# Side-chain swaps in a minibinder against a thioesterase domain-containing protein

The target is a thioesterase domain-containing protein from Actinomycetes.

Target sequence: MSDTDRAATDADDAAPSRPAATARTATPADGASPATGAVLAELQRVTRGTLAERLGIQLLEARADRVVGTMPVAGNTQPYGLLHGGASVALAETLGSYAAALHAGPGRQAVGLEVSATHHRGVRDGVVTGRATALHLGRTTASYEIVVEDETARRVCTARLTCLLIAARGESQSTDTSDLLATEPASVADPRD

Starting binder sequence: GLSRQKQIQAILYMAQLPQKKVTKEELYKFIKENGFDSEEHKELREKLIKAFEAEQEAKKKKQ

Here is the predicted structure of the unmutated complex.
């Protein structure tokens, strides 16, 4: 729905109340799963001493096709008191990378390849919420859109993250570029998307 | 030193439990093949087993 929406750009769509979520209660599913709670607890523990902890990122949902988390504005501002755009990008990278890791599973790992972002609105206080949703869940790549909103659901930042999925290091410990490039990509037509 | 990488592996394994049918045999195969059966990883192994058992119990009560 970004500006790539070529639909005549009739910005006077002020009337259309979206047929919101159908009658189903858009409520997130079974938040009661014991494994879900264990995952969130362990993610909190593993973030100790990392950038995610410094930014105050907290996860609310974590699935391969959707990761949701929050970040406070306080402590993450630029000199004029607005949320730093780089903090929004770090939130986006974190949420998308977690989603990519969940897609890759325990035998692989996700490595960030590219992140881009557009900042739409400044935020002075409160908490922002980032929502990563899958754009492509492939065998060798995964990509996500991350939308960051303020407490009134206004769009603050739109980001895209692409991750490369590689074998997890068990015994080889090889992550240098030569291993990643050792495929025989027989230039099979132009399939890079 | 191994703890962060093993913690992440355990997290990723536990995360799939609500969404997939995982058997006890598959759990123990994962534990053995990924080196969680040693004494130095006892805590993570116990977390894996506890999460699996709790999830299986919760799934039974929903049937």

All structures here are computed, so every effect on binding is a prediction rather than a measurement.

## Along the target helix from Ala35 to Val46

Q: What does Q7N, in the binder's first helix, do to the starting design?

A: Predicted affinity is lower. Asparagine keeps the amide but is one carbon shorter. It still rests against target Val46, while binder Met14 loses contact with target Glu42, which suggests a poorer fit along this helix. The starting design remains the baseline.

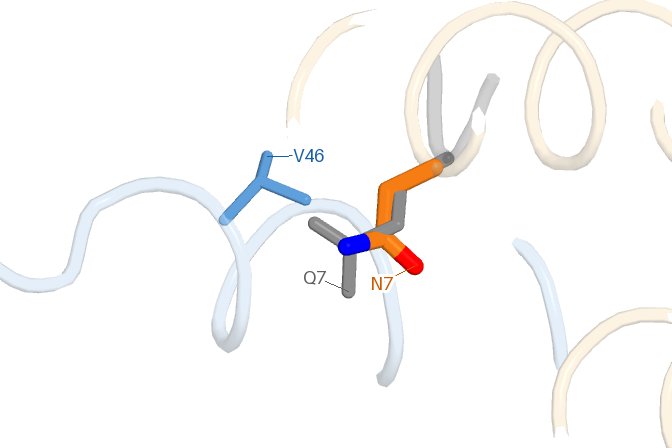
Q7N beside target Val46, with the old side chain in gray, the new one in orange and the target in blue. In every panel, a dashed line is a polar contact in that particular model; the discussion ignores those that don't recur across predictions.

Q: How does a mutant combining A15M in helix 1 with K47E and E55M in helix 3 fare?

A: It has lower predicted affinity and is dropped. The binder sits differently, with Met15 reaching beyond target Val39 to Leu40, Leu59, Glu61 and Ala62. Reversing the charge at binder position 47 removes a salt bridge to target Glu42. Binder Met55 lies against target Ala35 and Val39, giving up glutamate's hydrogen bonds to Ser33 and the Ala35 backbone. The lost polar interactions may outweigh the added packing, though no single swap can be blamed.

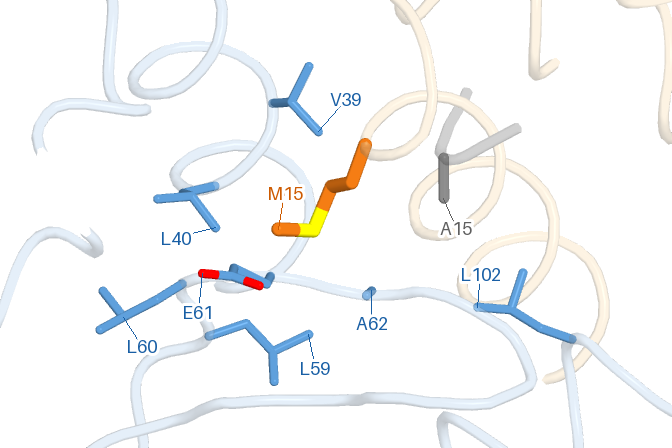
A15M among target Val39, Leu40, Leu59 to Ala62, and Leu102.

## Between the Val46 helix and the Pro106 loop

Q: What follows when Q9E places a negative charge on helix 1?

A: Predicted affinity is about the same. Binder Gln9 only grazes target Pro106, whereas Glu9 hydrogen-bonds to the backbone of target Gly107, and binder Gln16 settles against Pro106. These additions bring no clear benefit, so the baseline keeps Gln9.

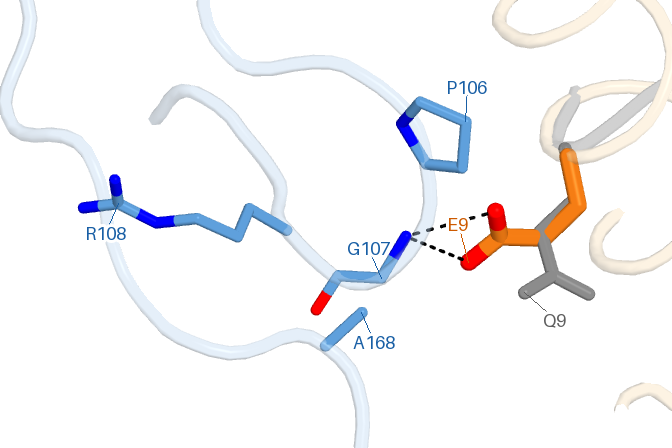
Q9E near target Pro106, Gly107, Arg108 and Ala168.

Q: What happens with Q7A and A15E in helix 1, together with F30L in helix 2?

A: Predicted affinity is much lower, and the baseline stands. Binder Gln7, Ala15 and Phe30 ordinarily meet target Val46, Val39 and Pro106, respectively, but this mutant cannot be placed reliably on the target. A carboxylate beside nonpolar Val39 is a plausible liability, although its effect cannot be separated from the other swaps.

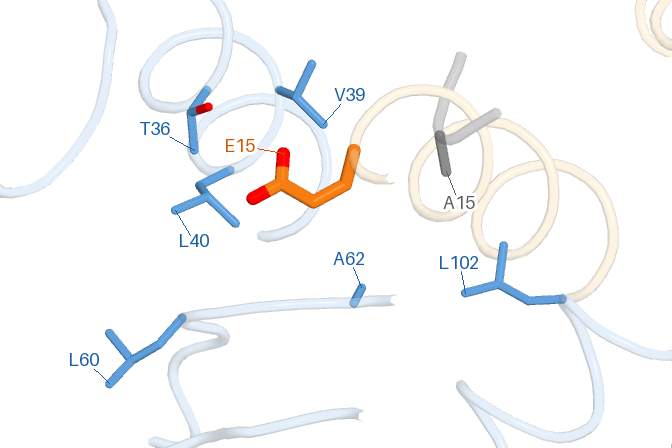
A15E with target Thr36, Val39, Leu40, Leu60, Ala62 and Leu102.

Q: How does Q9V, a small branched side chain on helix 1, compare with the baseline?

A: The mutant's predicted affinity is lower, so it is not kept. Binder Val9 brushes target Ala101 instead of Pro106, and the binder shifts. Its Leu12 leaves target Ala101, Gly105 and Pro106 and meets Tyr98. Binder Gln7 gains a hydrogen bond to target Arg45, and binder Glu33 reaches Pro106, but these gains apparently fail to offset the disturbance around Leu12.

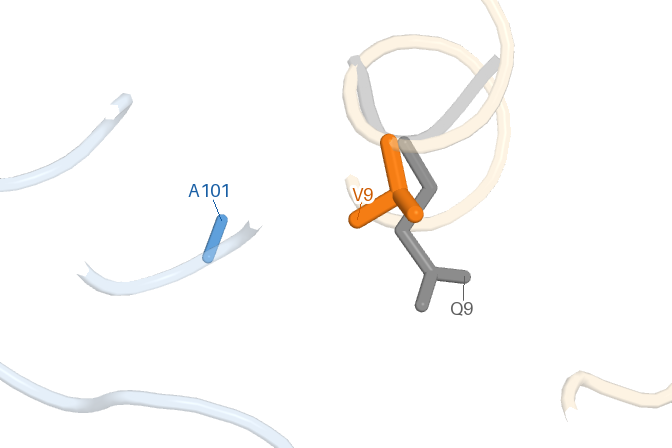
Q9V near target Ala101, with the old binder overlaid on the new pose.

Q: What does L12K do by replacing a nonpolar helix 1 residue with a charged one?

A: Predicted affinity is higher, and this mutant becomes the baseline. Binder Leu12 lies against target Ala101, Leu102, Gly105 and Pro106. Lys12 keeps these contacts except Leu102 and hydrogen-bonds to the backbones of target Gly105 and Arg108. The binder also shifts, and its Met14 meets target Ala38. Lysine may suit this spot because its flexible carbon chain can follow the target's surface from helix into loop, leaving its amine near backbone oxygens.

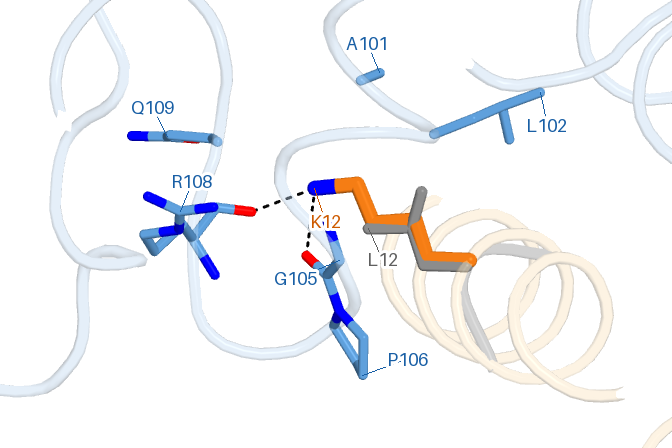
L12K among target Ala101, Leu102, Gly105, Pro106 and Arg108, with the old binder overlaid on the new pose.

Q: What comes of pairing Q9R in helix 1 with A54S in helix 3?

A: There is little change in predicted affinity, and neither swap is carried forward. The longer binder Arg9 makes fuller contact with target Pro106 than glutamine does. Binder Ser54, still small, rests on target Pro34 as alanine does.

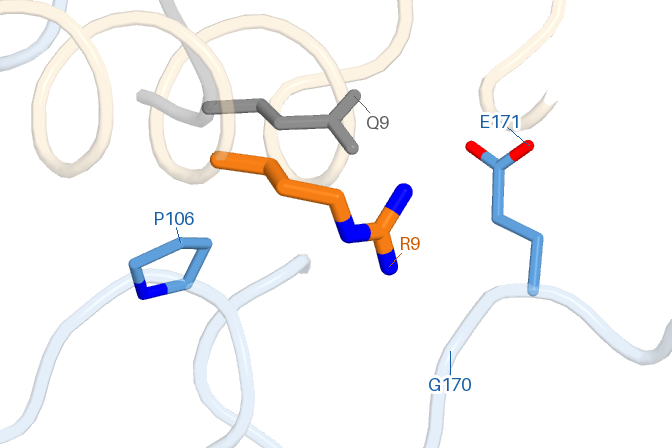
Q9R near target Pro106, Gly170 and Glu171.

Q: How does the binder respond to Q7Y, I11H and Y13V, all in helix 1?

A: Its predicted affinity is far lower, and the mutant is discarded. In the baseline, binder Gln7 meets target Val46, binder Ile11 nestles among target Glu42, Leu43 and Val46, and binder Tyr13 skims target Pro106. The mutant has no dependable bound arrangement to compare. Polar histidine may suit the Leu43 and Val46 patch poorly, and tyrosine may crowd it, but neither is tested alone.

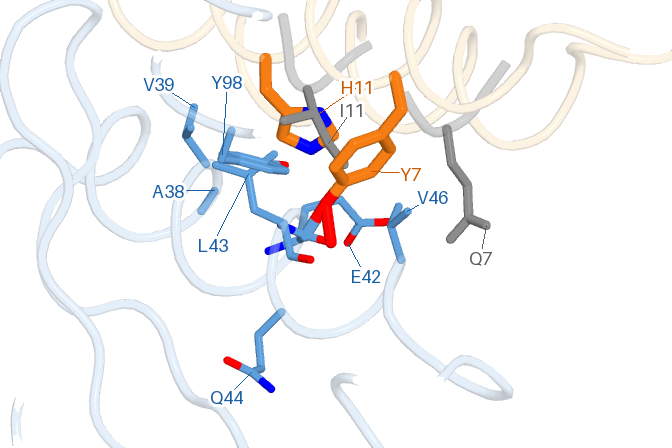
I11H and Q7Y with target residues including Glu42, Leu43, Val46 and Tyr98.

## Around target Ser33 to Ala38

Q: What is the effect of Y13I and P18A in helix 1 plus A58W in helix 3?

A: Together they give higher predicted affinity, and all enter the baseline. Binder Trp58 covers target Ser33 as well as Pro34. Binder Ala18 keeps target Ala35 but loses proline's contact with Ser33. Binder Ile13 presses on target Pro106, which tyrosine only skims, and on Leu181.

As the binder shifts, its Gln16 and Lys20 also reach Leu181, the latter with a hydrogen bond to the backbone, while its Leu17 leaves Ala35 and its Phe30 leaves Pro106. A broad ring against proline could help, as could removing a proline from a helix, but the credit belongs to the combination.

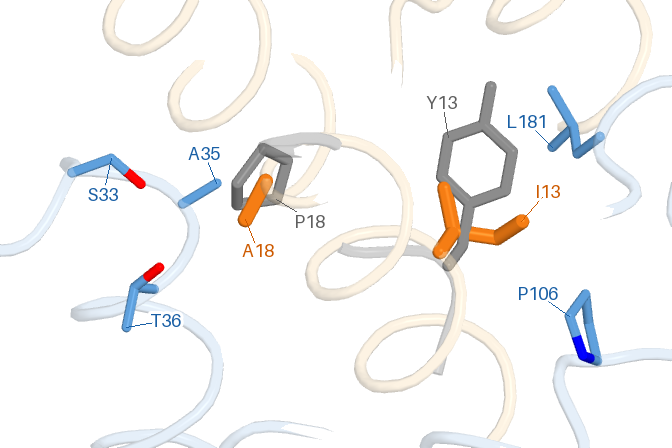
P18A and Y13I with target Ser33, Ala35, Thr36, Pro106 and Leu181, the old binder overlaid on the new pose.

Q: Where do I8M in helix 1 and A51V in helix 3 leave the design?

A: Predicted affinity is higher, making this mutant the baseline. Binder Ile8 has no consistent partner, whereas Met8 reaches target Leu43. Binder Ala51 hardly meets target Ala38, whereas Val51 sits against both Ala35 and Ala38. The binder shifts, giving up the contacts of its Ile13 and Gln16 with target Leu181 and the Lys20 hydrogen bond. Better nonpolar filling along the target helix, from either swap or both, probably outweighs those losses.

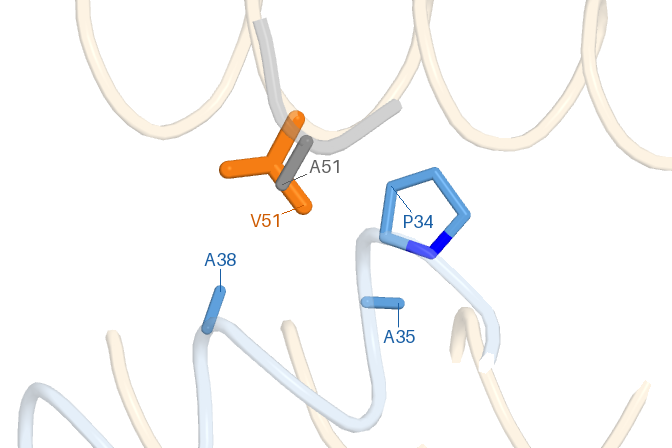
A51V beside target Pro34, Ala35 and Ala38.

## At target Val46 and Arg48

Q: What does R4K, which keeps a positive charge near the start of helix 1, change?

A: Predicted affinity holds roughly steady. Binder Lys4 hydrogen-bonds to the backbones of target Val46 and Arg48 just as Arg4 does, so either donor seems to serve. Arg4 stays in the baseline.

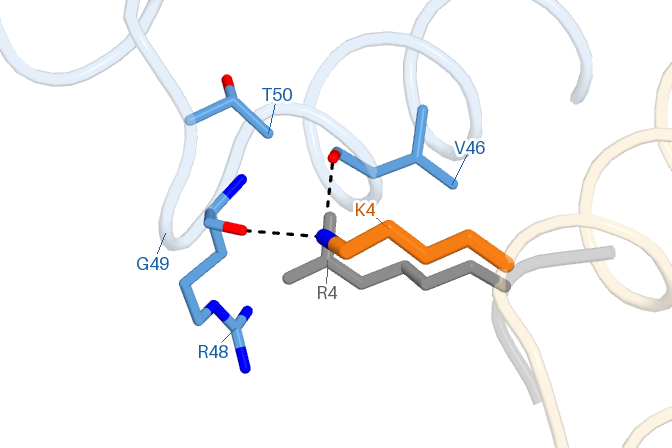
R4K beside target Val46, Arg48, Gly49 and Thr50.

Q: And what about R4L, which removes that charge?

A: Again, predicted affinity is about the same, and Arg4 is retained. Leucine's side chain cannot form hydrogen bonds and instead leans on target Val46 as the binder shifts. Either this packing compensates, or the bonds contribute little.

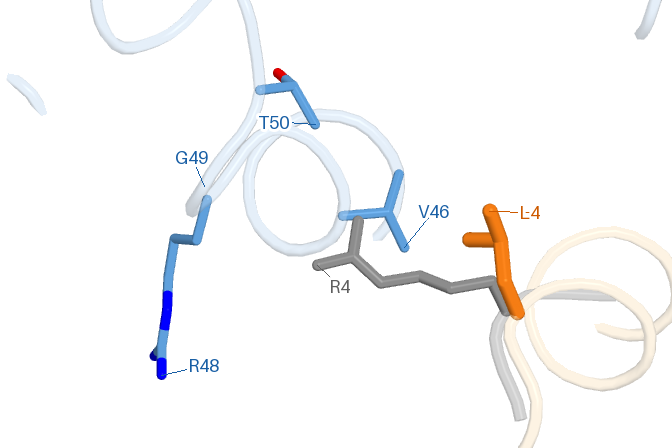
R4L beside target Val46, Arg48, Gly49 and Thr50.

## Across the site, from Pro106 to Pro34

Q: How does the helix 1 swap Q16L fare?

A: It leaves predicted affinity essentially unchanged and is not adopted. The binder shifts, but its Leu16 touches target Pro106 as Gln16 does. A more hydrophobic side chain appears to add little here.

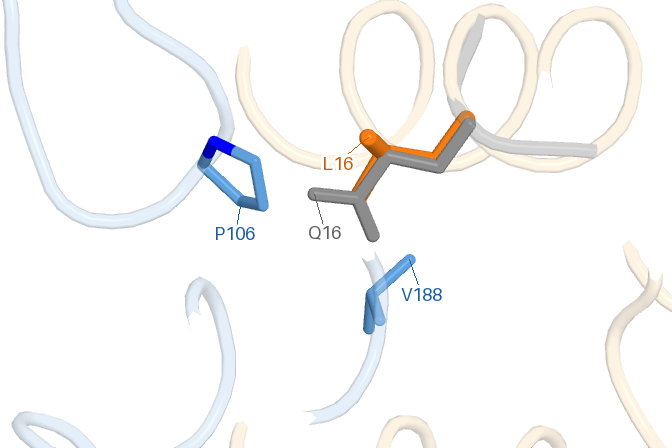
Q16L near target Pro106 and Val188, with the old binder overlaid on the new pose.

Q: What results from M8Y and A18T in helix 1 with E55D in helix 3?

A: Much lower predicted affinity results, so the baseline is kept. Binder Tyr8 meets target Ala101 instead of Leu43. The shorter binder Asp55 still hydrogen-bonds to target Ser33 but loses both the backbone bond and the packing at Ala35. Binder Thr18 keeps alanine's contacts with target Ala35 and Thr36.

New contacts form from binder Leu17 to target Ala35 and from binder Trp58 to target Gly31 and Ala32. The losses at positions 8 and 55 seem to matter more, though no swap is isolated.

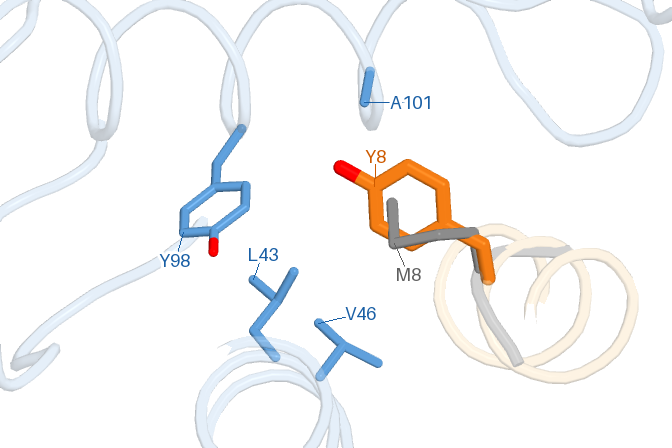
M8Y among target Leu43, Val46, Tyr98 and Ala101.

Q: What happens when K12W in helix 1 accompanies F30M in helix 2?

A: Predicted affinity stays comparable, and neither swap is kept. Binder Trp12 retains target Gly105 and Pro106, trades Ala101 for Leu102, and replaces lysine's hydrogen bonding with a bond to the Leu102 backbone. Binder Met30 lacks the Pro106 contact that Phe30 makes in the current baseline.

In the shifted binder, Gln9 gains target Pro106 and Trp58 gains target Ala32. Meanwhile, binder Arg4, Met8 and Ile11 lose target Arg48, Leu43 and Val46, respectively. The contacts do not readily explain why so much rearrangement has so little effect.

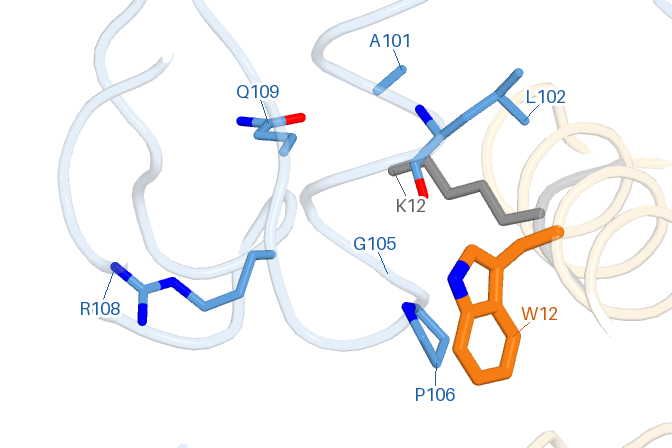
K12W among target Ala101, Leu102, Gly105, Pro106, Arg108 and Gln109.

Q: How does a mutant carrying K47S and W58L, both in helix 3, compare?

A: Its predicted affinity is far lower, and it is set aside. Short, neutral binder Ser47 loses the packing and salt bridge with target Glu42, though it also removes a positive charge near target Arg45. Binder Leu58 touches target Ser33 but not Pro34, and binder Val51 leaves target Ala38 as the binder shifts. Helix 3 probably loses support along its length, with each swap's share unknown.

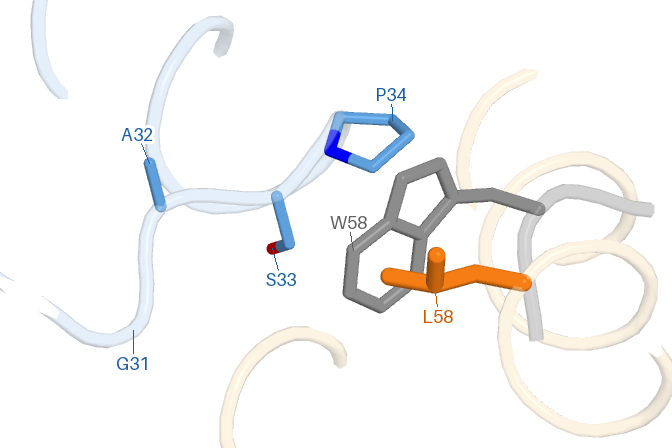
W58L beside target Gly31, Ala32, Ser33 and Pro34.

Q: What does K12M do by putting an uncharged, unbranched chain in lysine's place on helix 1?

A: Predicted affinity barely moves, and Lys12 remains. Binder Met12 keeps the contacts with target Ala101, Gly105 and Pro106 without lysine's hydrogen bonds. Binder Gln5 now bonds to the backbone of target Arg169, while binder Gln9 bonds to that of target Gly107 and touches Pro106. These may compensate, or lysine's advantage over leucine may owe more to shape than to charge.

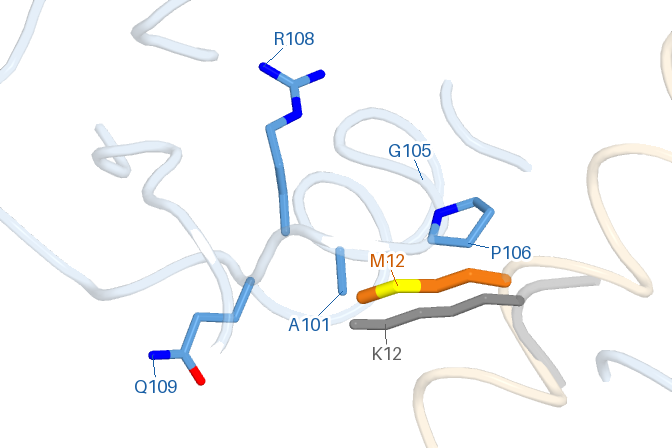
K12M among target Ala101, Gly105, Pro106, Arg108 and Gln109.

## The whole interface

The best design carries I8M, L12K, Y13I, P18A, A51V and A58W. Its predicted affinity is much higher than that of the starting design, and its interface is modeled with confidence.

Final binder sequence: GLSRQKQMQAIKIMAQLAQKKVTKEELYKFIKENGFDSEEHKELREKLIKVFEAEQEWKKKKQ

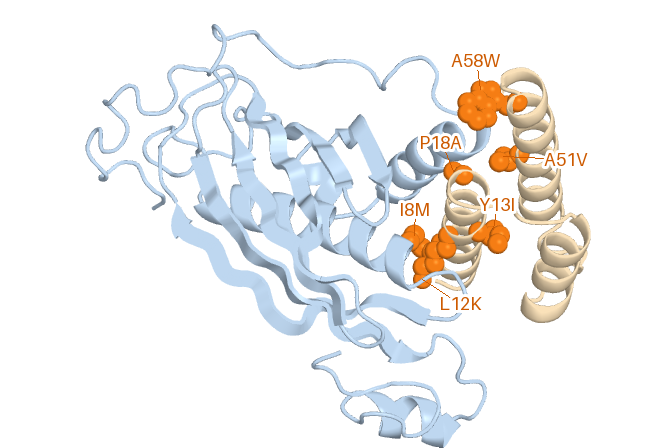
The final complex, with the target in pale blue, the binder in pale orange and the side chains that differ from the start as orange spheres.

Along the target's Ala35 to Val46 helix, the predictions favor nonpolar binder side chains: Met8, Ile11, Met14 and Val51, with a small Ala18 nearby. They also favor designs with Lys47 paired to target Glu42, Glu55 long enough to bond with target Ser33 and the Ala35 backbone, and a broad Trp58 over target Ser33 and Pro34. These preferences rest on modeled contacts and combined swaps, so their individual weights are uncertain.

At the target's Pro106 loop, binder position 12 does better with lysine than leucine, and methionine serves about as well as lysine. Binder position 7 prefers glutamine to asparagine beside target Val46. Positions 4 and 16 tolerate the alternatives tried, and position 9 accepts long polar side chains of either charge but fares worse with valine.

The predictions argue against combinations that strip the polar contacts from binder positions 47 and 55, shrink Trp58, put tyrosine at 7 or 8, or introduce polar groups at 11 and 15, where the binder faces nonpolar target side chains.